The target is O-acetyl-ADP-ribose deacetylase (regulator of RNase III), a Macro domain protein from Nocardioides.

Target sequence: MQSRMQTITNTVNCVGIMGKGVALKFKNAHLANFADYEQRCRRNEVHPGVPYVFAADPKRNKPSLELVLNFPTKDHWRNPSRLEWVENGLQVLAAEYRDWGIKSLALPPLGCGNGGLAWSQVWPLIERHLSALPIDIEVWVPEGEESDEADEPQLDLFSG

Starting minibinder sequence: MEFEELFEIIKRLFPKAEKGDKKAQAQLAQIGEKYKNMIIDNIPEIGMTYTPEEFSALMLYMGFVPIVKLKN

Computed backbone of the complex, before any changes:
């Protein structure tokens, strides 16, 4: 069942500045979260593997989105993600989710985009640390990379 | 290409795909394959732009599937 996402996860680096994309991000509906993130970076308060939450404005974000989980997977935008940071962040999330008010959670493949980690390395960490939590969790992955039995049909090949 | 440019293209294709335009559906699938890492890095922006139902449909058109764990 595709449930309503109350918390969405944003992967970040710890220094904030993203080259030519910074001005475009300030034009997005996420400006308050980005402004808060930039201030935290300026104060050296964002650390690899230490996530934090930001309260989303429900009137601007459809429909029941309440929180953004900011999850630092890089120390600097030039550097790759590390599994150690993903695992530590998952441990912090598992310890703090209740106090943060997380009721349901959407995750990206943490560190797997430009961070360079393989989904086969990241999924076991997600399963290990989050599978027992009493909240709905969804992770959106490219088709064919799901870690368990998926609902996707198997591609058939025919010889020509 | 920057994500914001790609997202403007996605925004134009998605309503057409929802109306059954097979070319738009194929184009969204190609975008998902070609720009996989960029989409992964920008899932939160997509999720904040659309309702949960729209987000799920769009991600499926782009070849992303959910792994879902439901609480008891």
């Amino acid at each position: 069942m595709q449930s309503r996402m109350q918390t969405i996860t944003n992967t970040v680096n710890c220094v904030g500045i993203m080259g030519k994309g910074v001005a475009l991000k300030f034009k997005n509906a996420h400006l308050a979260n980005f402004a808060d993130y930039e201030q935290r970076c300026r104060r050296n308060e964002v650390h690899p593997g230490v996530p934090y939450v930001f309260a989303a404005d429900p009137k601007r974000n459809k429909p029941s989105l309440e929180l953004v989980l900011n999850f630092p997977t890089k120390d600097h935008w030039r550097n790759p993600s590390r599994l150690e940071w993903v695992e530590n962040g998952l441990q912090v999330l598992a310890a703090e989710y209740r106090d943060w008010g997380i009721k349901s959670l959407a995750l990206p493949p943490l560190g797997c985009g430009n961070g360079g980690l393989a989904w086969s390395q990241v999924w076991p960490l997600i399963e290990r640390h989050l599978s027992a939590l009493p909240i709905d969790i969804e992770v959106w992955v490219p088709e064919g990379e799901e870690s368990d039995e998926a609902d996707e049909p198997q591609l058939d090949l025919f010889s020509g | 290409m920057e994500f914001e440019e790609l997202f403007e293209i996605i925004k134009r294709l998605f309503p057409k795909a929802e109306k059954g335009d097979k070319k738009a559906q194929a184009q969204l699938a190609q975008i998902g394959e070609k720009y996989k890492n960029m989409i992964i890095d920008n899932i939160p922006e997509i999720g904040m732009t659309y309702t949960p139902e729209e987000f799920s449909a769009l991600m499926l058109y782009m070849g992303f599937v959910p792994i879902v764990k439901l609480k008891n």

All structures and binding effects here are computational predictions, with no experimental measurements behind them.

## Mutant 1

Q: What happens when the starting binder, our first parent, takes D to E at position 41 and F to M at position 64?

A: It is predicted to bind far more weakly. In the parent, D41 on helix 2 hydrogen-bonds to target N114, while F64 on the binder's strand rests against target W140, V141 and P142. A longer acid may misplace that bond, and methionine lacks a flat ring. The mutant cannot be placed reliably on the target, so both explanations are inferences.

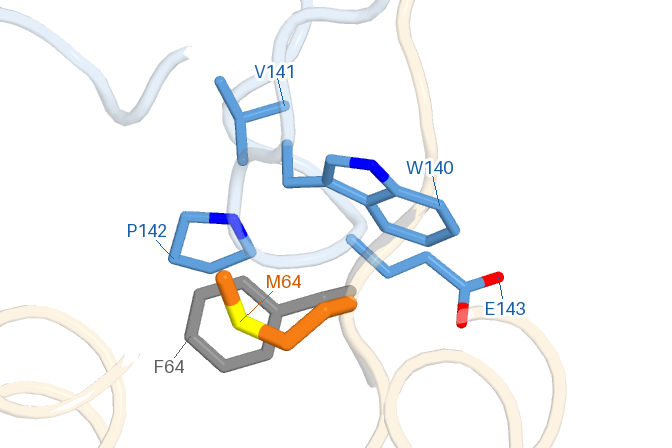
F to M at position 64, with the old side chain gray, the new one orange, and target W140, V141 and P142 blue. In every panel, a dashed line is a polar contact in that particular model; the text counts only contacts that most of the models share.

## Mutant 2

Q: How does the binder fare with S to L at position 56, I to V at position 67 and L to M at position 70?

A: The modelled interface deteriorates sharply, leaving no dependable structure. The parent's S56 meets target W140, its L70 meets target D136, and its I67 nestles against target W119, W123 and V141. Valine may underfill that hydrophobic patch, though the other replacements could also be responsible.

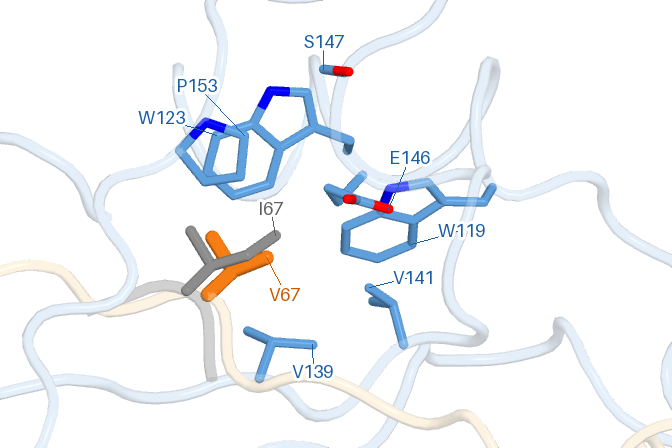
I to V at position 67, beside target W119, W123 and V141.

## Mutant 3

Q: What about P to G at position 44, G to S at position 63 and F to L at position 64?

A: This mutant is predicted to bind much worse, and its position on the target is uncertain. Binder P44 normally touches target T9 and N10, and binder G63 forms a backbone hydrogen bond with target E143. Replacing proline or glycine changes which shapes a backbone can adopt, which could disturb either contact. Leucine also removes the ring next to target W140.

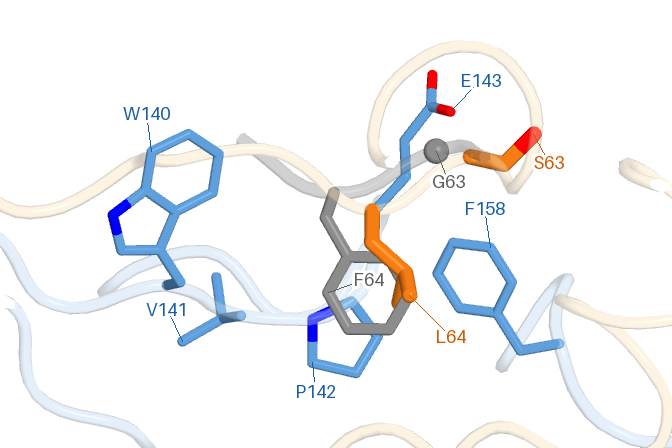
F to L at position 64 and G to S at position 63, near target W140, P142 and E143.

## Mutant 4

Q: What follows from M to K at position 48 and F to V at position 64?

A: The modelled interaction gets far weaker. The parent's M48, on helix 2, lies against target I8, H30 and V68, a largely nonpolar spot that may accept a charge poorly. Valine offers target W140 less surface than phenylalanine does. With no trustworthy complex, neither idea can be checked.

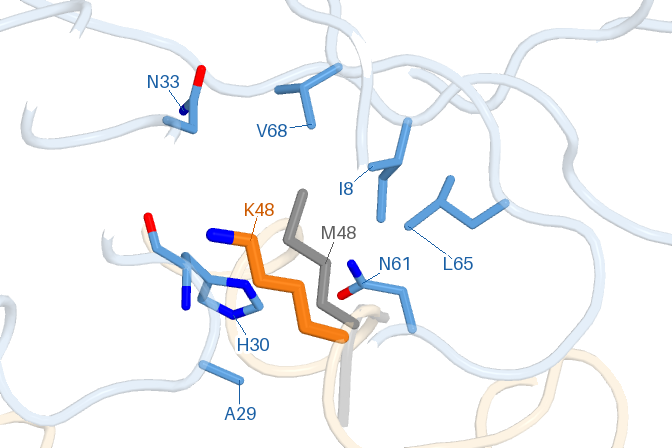
M to K at position 48, overlaid on the parent's pose, near target I8, H30 and V68.

## Mutant 5

Q: What is the effect of S to D at position 56 and F to W at position 64?

A: The modelled interface improves, and this mutant becomes the parent. Binder W64 keeps the contacts with target W140, V141 and P142, and its larger ring system plausibly covers them more fully. On helix 3, D56 still touches target W140 but brings a negative charge close to target E138. That makes tryptophan the likelier contributor, although neither replacement is tested alone.

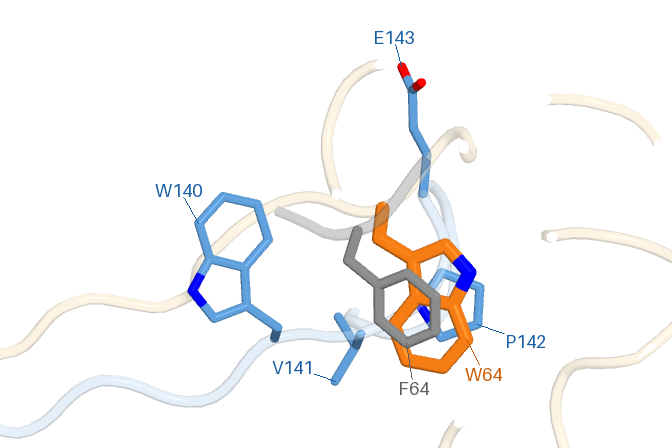
F to W at position 64, beside target W140, V141 and P142.

## Mutant 6

Q: How do N to R at position 37, D to M at position 56 and L to I at position 60 play out?

A: They are predicted to weaken binding greatly, and no reliable bound arrangement emerges. The parent's N37 sits against target G113, where arginine may be too bulky. Its D56 and L60 both touch target W140, so new side-chain shapes could spoil the fit around that ring.

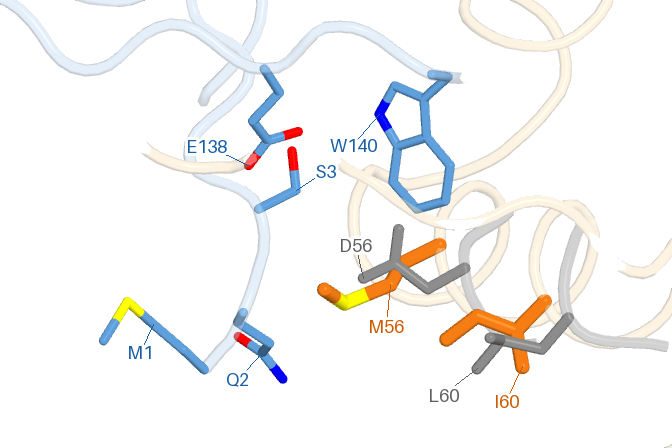
D to M at position 56 and L to I at position 60, near target E138 and W140.

## Mutant 7

Q: What comes of D to A at position 41 and V to I at position 68?

A: Binding is predicted to be far worse, with the binder's placement unresolved. Alanine cannot make the side-chain hydrogen bond from binder D41 to the backbone of target N114. Binder V68 only grazes target I137 and E138, so the missing aspartate is the more obvious suspect.

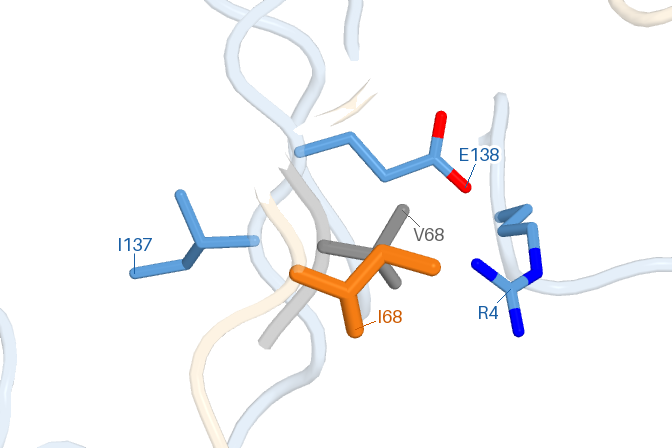
V to I at position 68, near target I137 and E138.

## Mutant 8

Q: What happens with M to R at position 48 and K to F at position 69?

A: The modelled interface deteriorates greatly. Binder R48 keeps target H30 but loses target I8. On the strand, F69 reaches target W123, I126, E127 and L130, yet gives up lysine's hydrogen bonds to the backbone of target L133 and I135. Those bonds may matter more than the added packing, though arginine could share the blame.

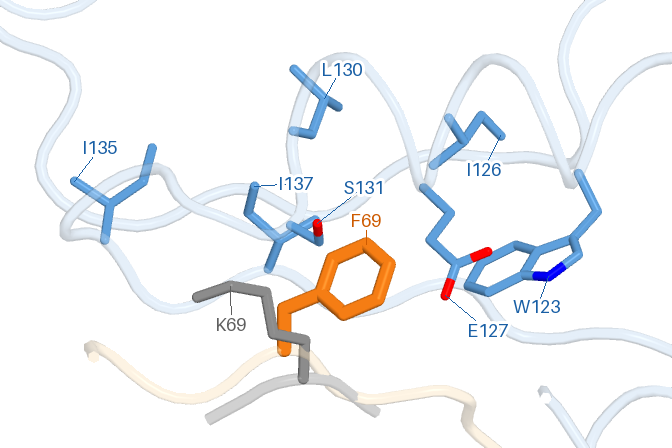
K to F at position 69, among target W123, L130, S131 and I135.

## Mutant 9

Q: And with I to V at position 67 and K to Y at position 69?

A: The mutant is predicted to bind more weakly. Both positions keep their backbone pairing with target V139 and I137. However, V67 loses isoleucine's packing against target W119, W123, V141 and E146, and Y69 loses the bonds to target L133 and I135. The strand seems to depend on its side chains as well as its backbone.

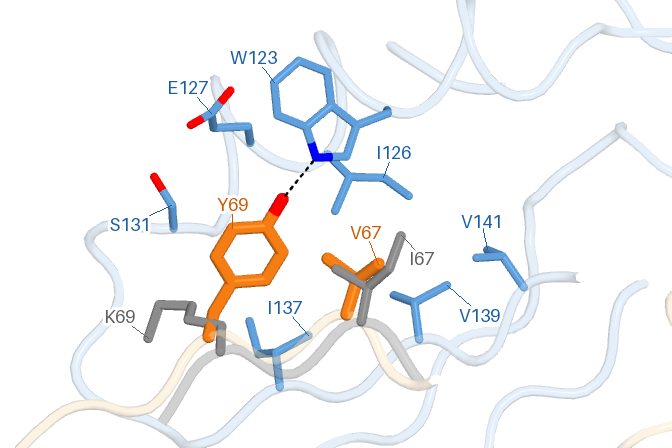
K to Y at position 69 and I to V at position 67, near target W123, I137 and V139.

## Mutant 10

Q: What do E to K at position 4 and F to G at position 7 do on helix 1?

A: The modelled interaction gets weaker. Binder E4 touches target G21, whereas K4 finds no lasting partner. Position 7 has no stable target contact before or after, so direct contacts explain little. Glycine may loosen the helix or leave a gap within the binder.

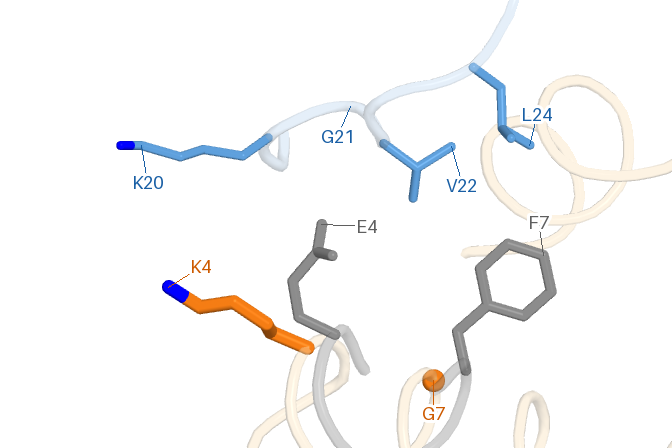
E to K at position 4 and F to G at position 7, with target K20, G21 and V22.

## Mutant 11

Q: How does the parent respond to N to Y at position 37 and D to Q at position 41?

A: It is predicted to bind much more weakly, and the model finds no convincing complex. Both original residues sit against the target loop at G113, with binder D41 bonded to target N114. Tyrosine adds bulk, while glutamine adds length and removes a charge. This close approach may favor short side chains.

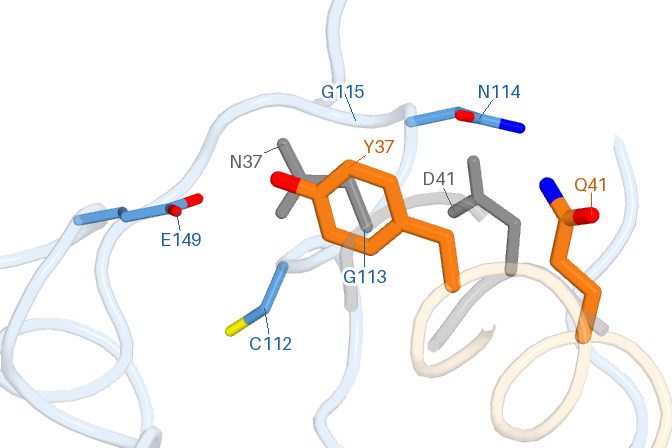
D to Q at position 41 and N to Y at position 37, beside target G113 and N114.

## Mutant 12

Q: What results from I to L at position 40 and D to E at position 41?

A: The pair is predicted to weaken binding severely, leaving the bound geometry in doubt. The parent's I40 fits against target P109, C112 and G113, next to D41's bond with target N114. Both replacements preserve chemical character, which suggests that branching or length matters here. Every mutant altering D41 fares badly, but each also carries another change.

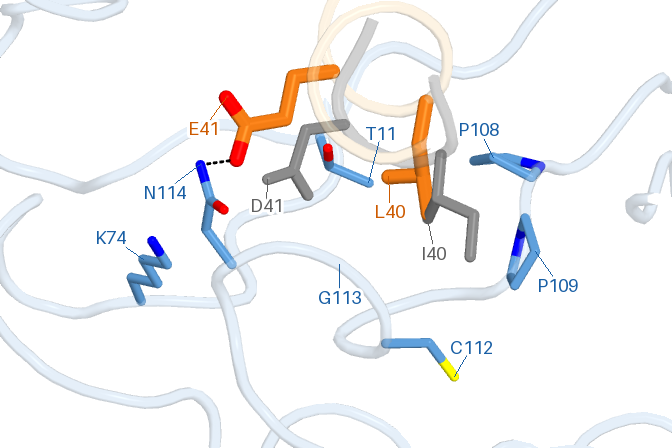
I to L at position 40 and D to E at position 41, near target P109, G113 and N114.

## Mutant 13

Q: What about K to R at position 11, M to N at position 48 and K to L at position 71?

A: This combination is predicted to bind worse. Binder N48 touches target F26 in place of I8 and H30, perhaps because it is too short to reach them. Binder R11 merely brushes target V22, and L71 retains lysine's contacts with target P134, I135 and D136. The clearest loss is thus at position 48.

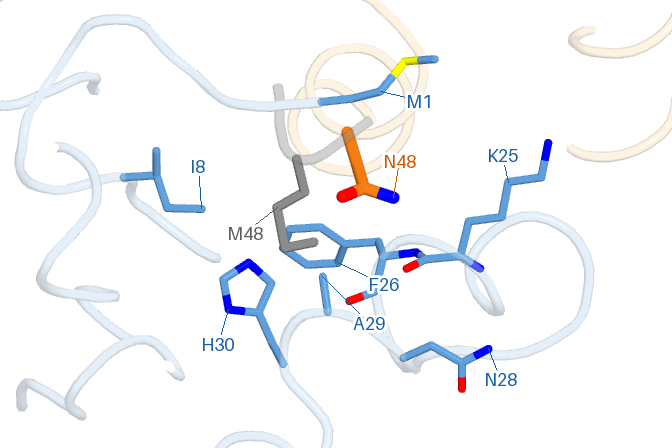
M to N at position 48, with target I8, F26 and H30.

## Mutant 14

Q: What follows from G to Y at position 47, M to Q at position 48 and K to R at position 71?

A: The mutant is predicted to bind more tightly and takes over as parent. Where binder G47 offered only a backbone bond to target K62, Y47 lies against target I8 and A106 and hydrogen-bonds to target E138. A ring with a polar tip seems well suited to that mixed surface.

Binder Q48, neutral and about as long as methionine, keeps target I8 and H30, hydrogen-bonds to the latter and reaches target K62. Binder R71 adds a bond to the backbone of target P134. Any of these could contribute.

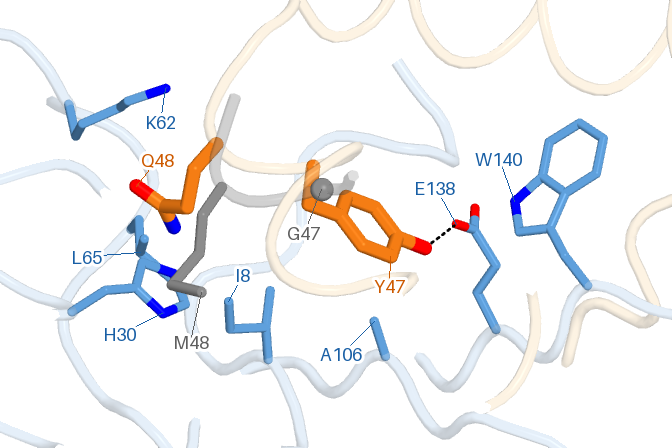
M to Q at position 48 and G to Y at position 47, among target I8, H30, A106 and E138.

## Mutant 15

Q: What is the effect of E to M at position 33 and L to R at position 70?

A: The modelled interaction gets stronger, and both replacements are carried forward. Binder E33 has no steady partner, but M33 settles against target P142, plausibly extending the nonpolar packing there. Binder R70, like leucine before it, only skims target D136. Opposite charges might help, but no salt bridge appears.

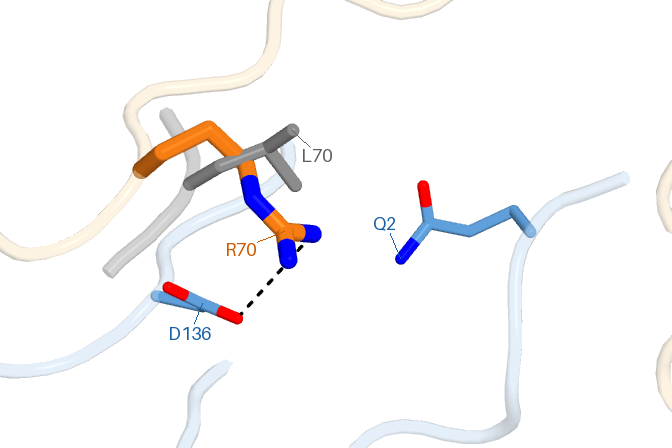
L to R at position 70, near target Q2 and D136.

## Mutant 16

Q: How do D to S at position 56 and R to L at position 71 fare?

A: The modelled interface deteriorates sharply. Binder S56 keeps target W140 and gains a hydrogen bond to target Q2. Binder L71 keeps target P134 and D136 but loses I135. These modest shifts do not explain so large a drop, though removing a positive charge near target D136 may play a part.

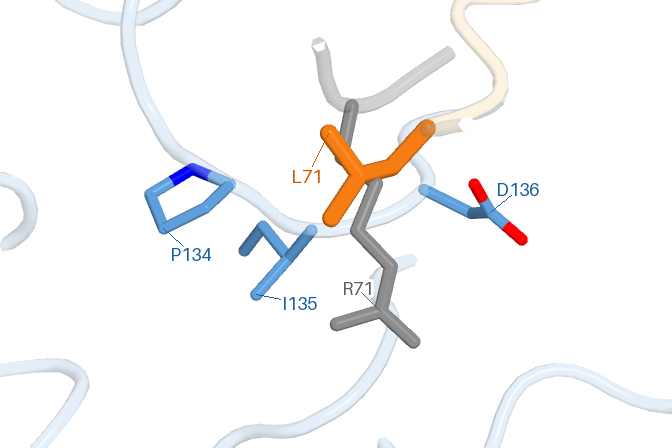
R to L at position 71, beside target P134, I135 and D136.

## Mutant 17

Q: What happens with E to D at position 45 and P to Y at position 66?

A: The mutant is predicted to bind far worse. Binder position 45 hardly engages the target either way, while Y66 keeps proline's contact with target W140 and adds E138. Elsewhere, binder Y47 trades its bond to target E138 for one to target M5, and binder I67 loses target V141. The new ring may crowd its neighbors, outweighing a fresh salt bridge between binder D56 and target R4.

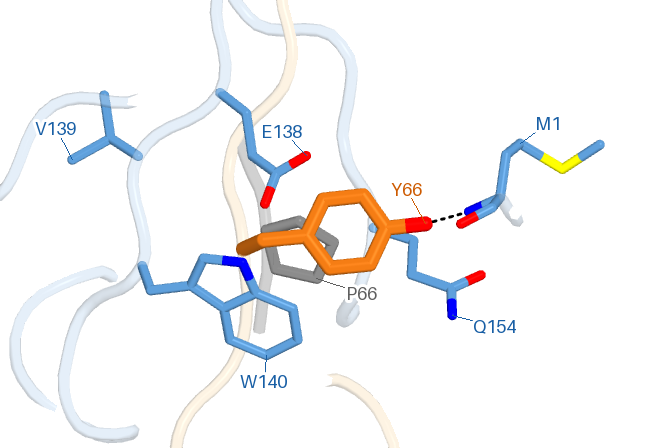
P to Y at position 66, near target E138, V139 and W140.

## What this target wants

Mutant 15 is the best design overall, with a confidently modelled interface, and is predicted to bind far more tightly than the starting binder.

Final sequence: MEFEELFEIIKRLFPKAEKGDKKAQAQLAQIGMKYKNMIIDNIPEIYQTYTPEEFDALMLYMGWVPIVKRRN

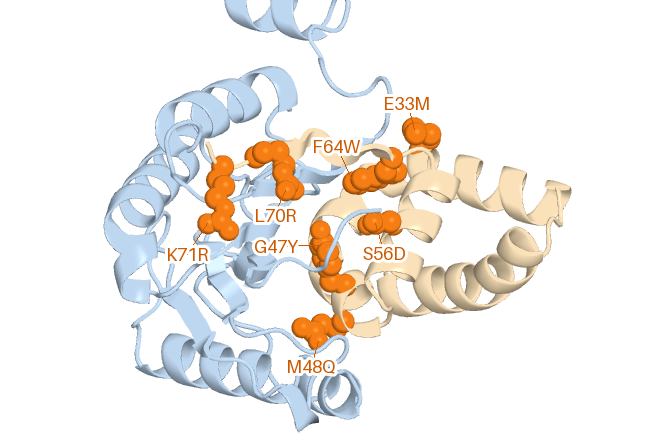
The final complex, with the target pale blue, the binder pale orange, and side chains that differ from the start as orange spheres.

The predictions favor a binder strand whose backbone pairs with target I137, V139 and V141. Along it, they favor a large aromatic at position 64, isoleucine at 67 against target W119 and W123, and lysine at 69 to bond with the target backbone. A positive residue at 71 also seems preferred. Target W140 is a hub, surrounded by binder F55, D56, M59, L60, W64 and P66.

On binder helix 2, the predictions favor keeping N37, I40 and D41 against the target loop around G113, with K36 pairing with target E145. The best design adds nonpolar methionine at 33, tyrosine at 47 and neutral glutamine at 48.

Replacements always come in groups here, so single-position lessons remain inferences. With that caution, the predictions argue against a charged or short residue at binder position 48, a nonaromatic one at 64, valine at 67, aromatics at 66 or 69, and even conservative changes at 40 and 41.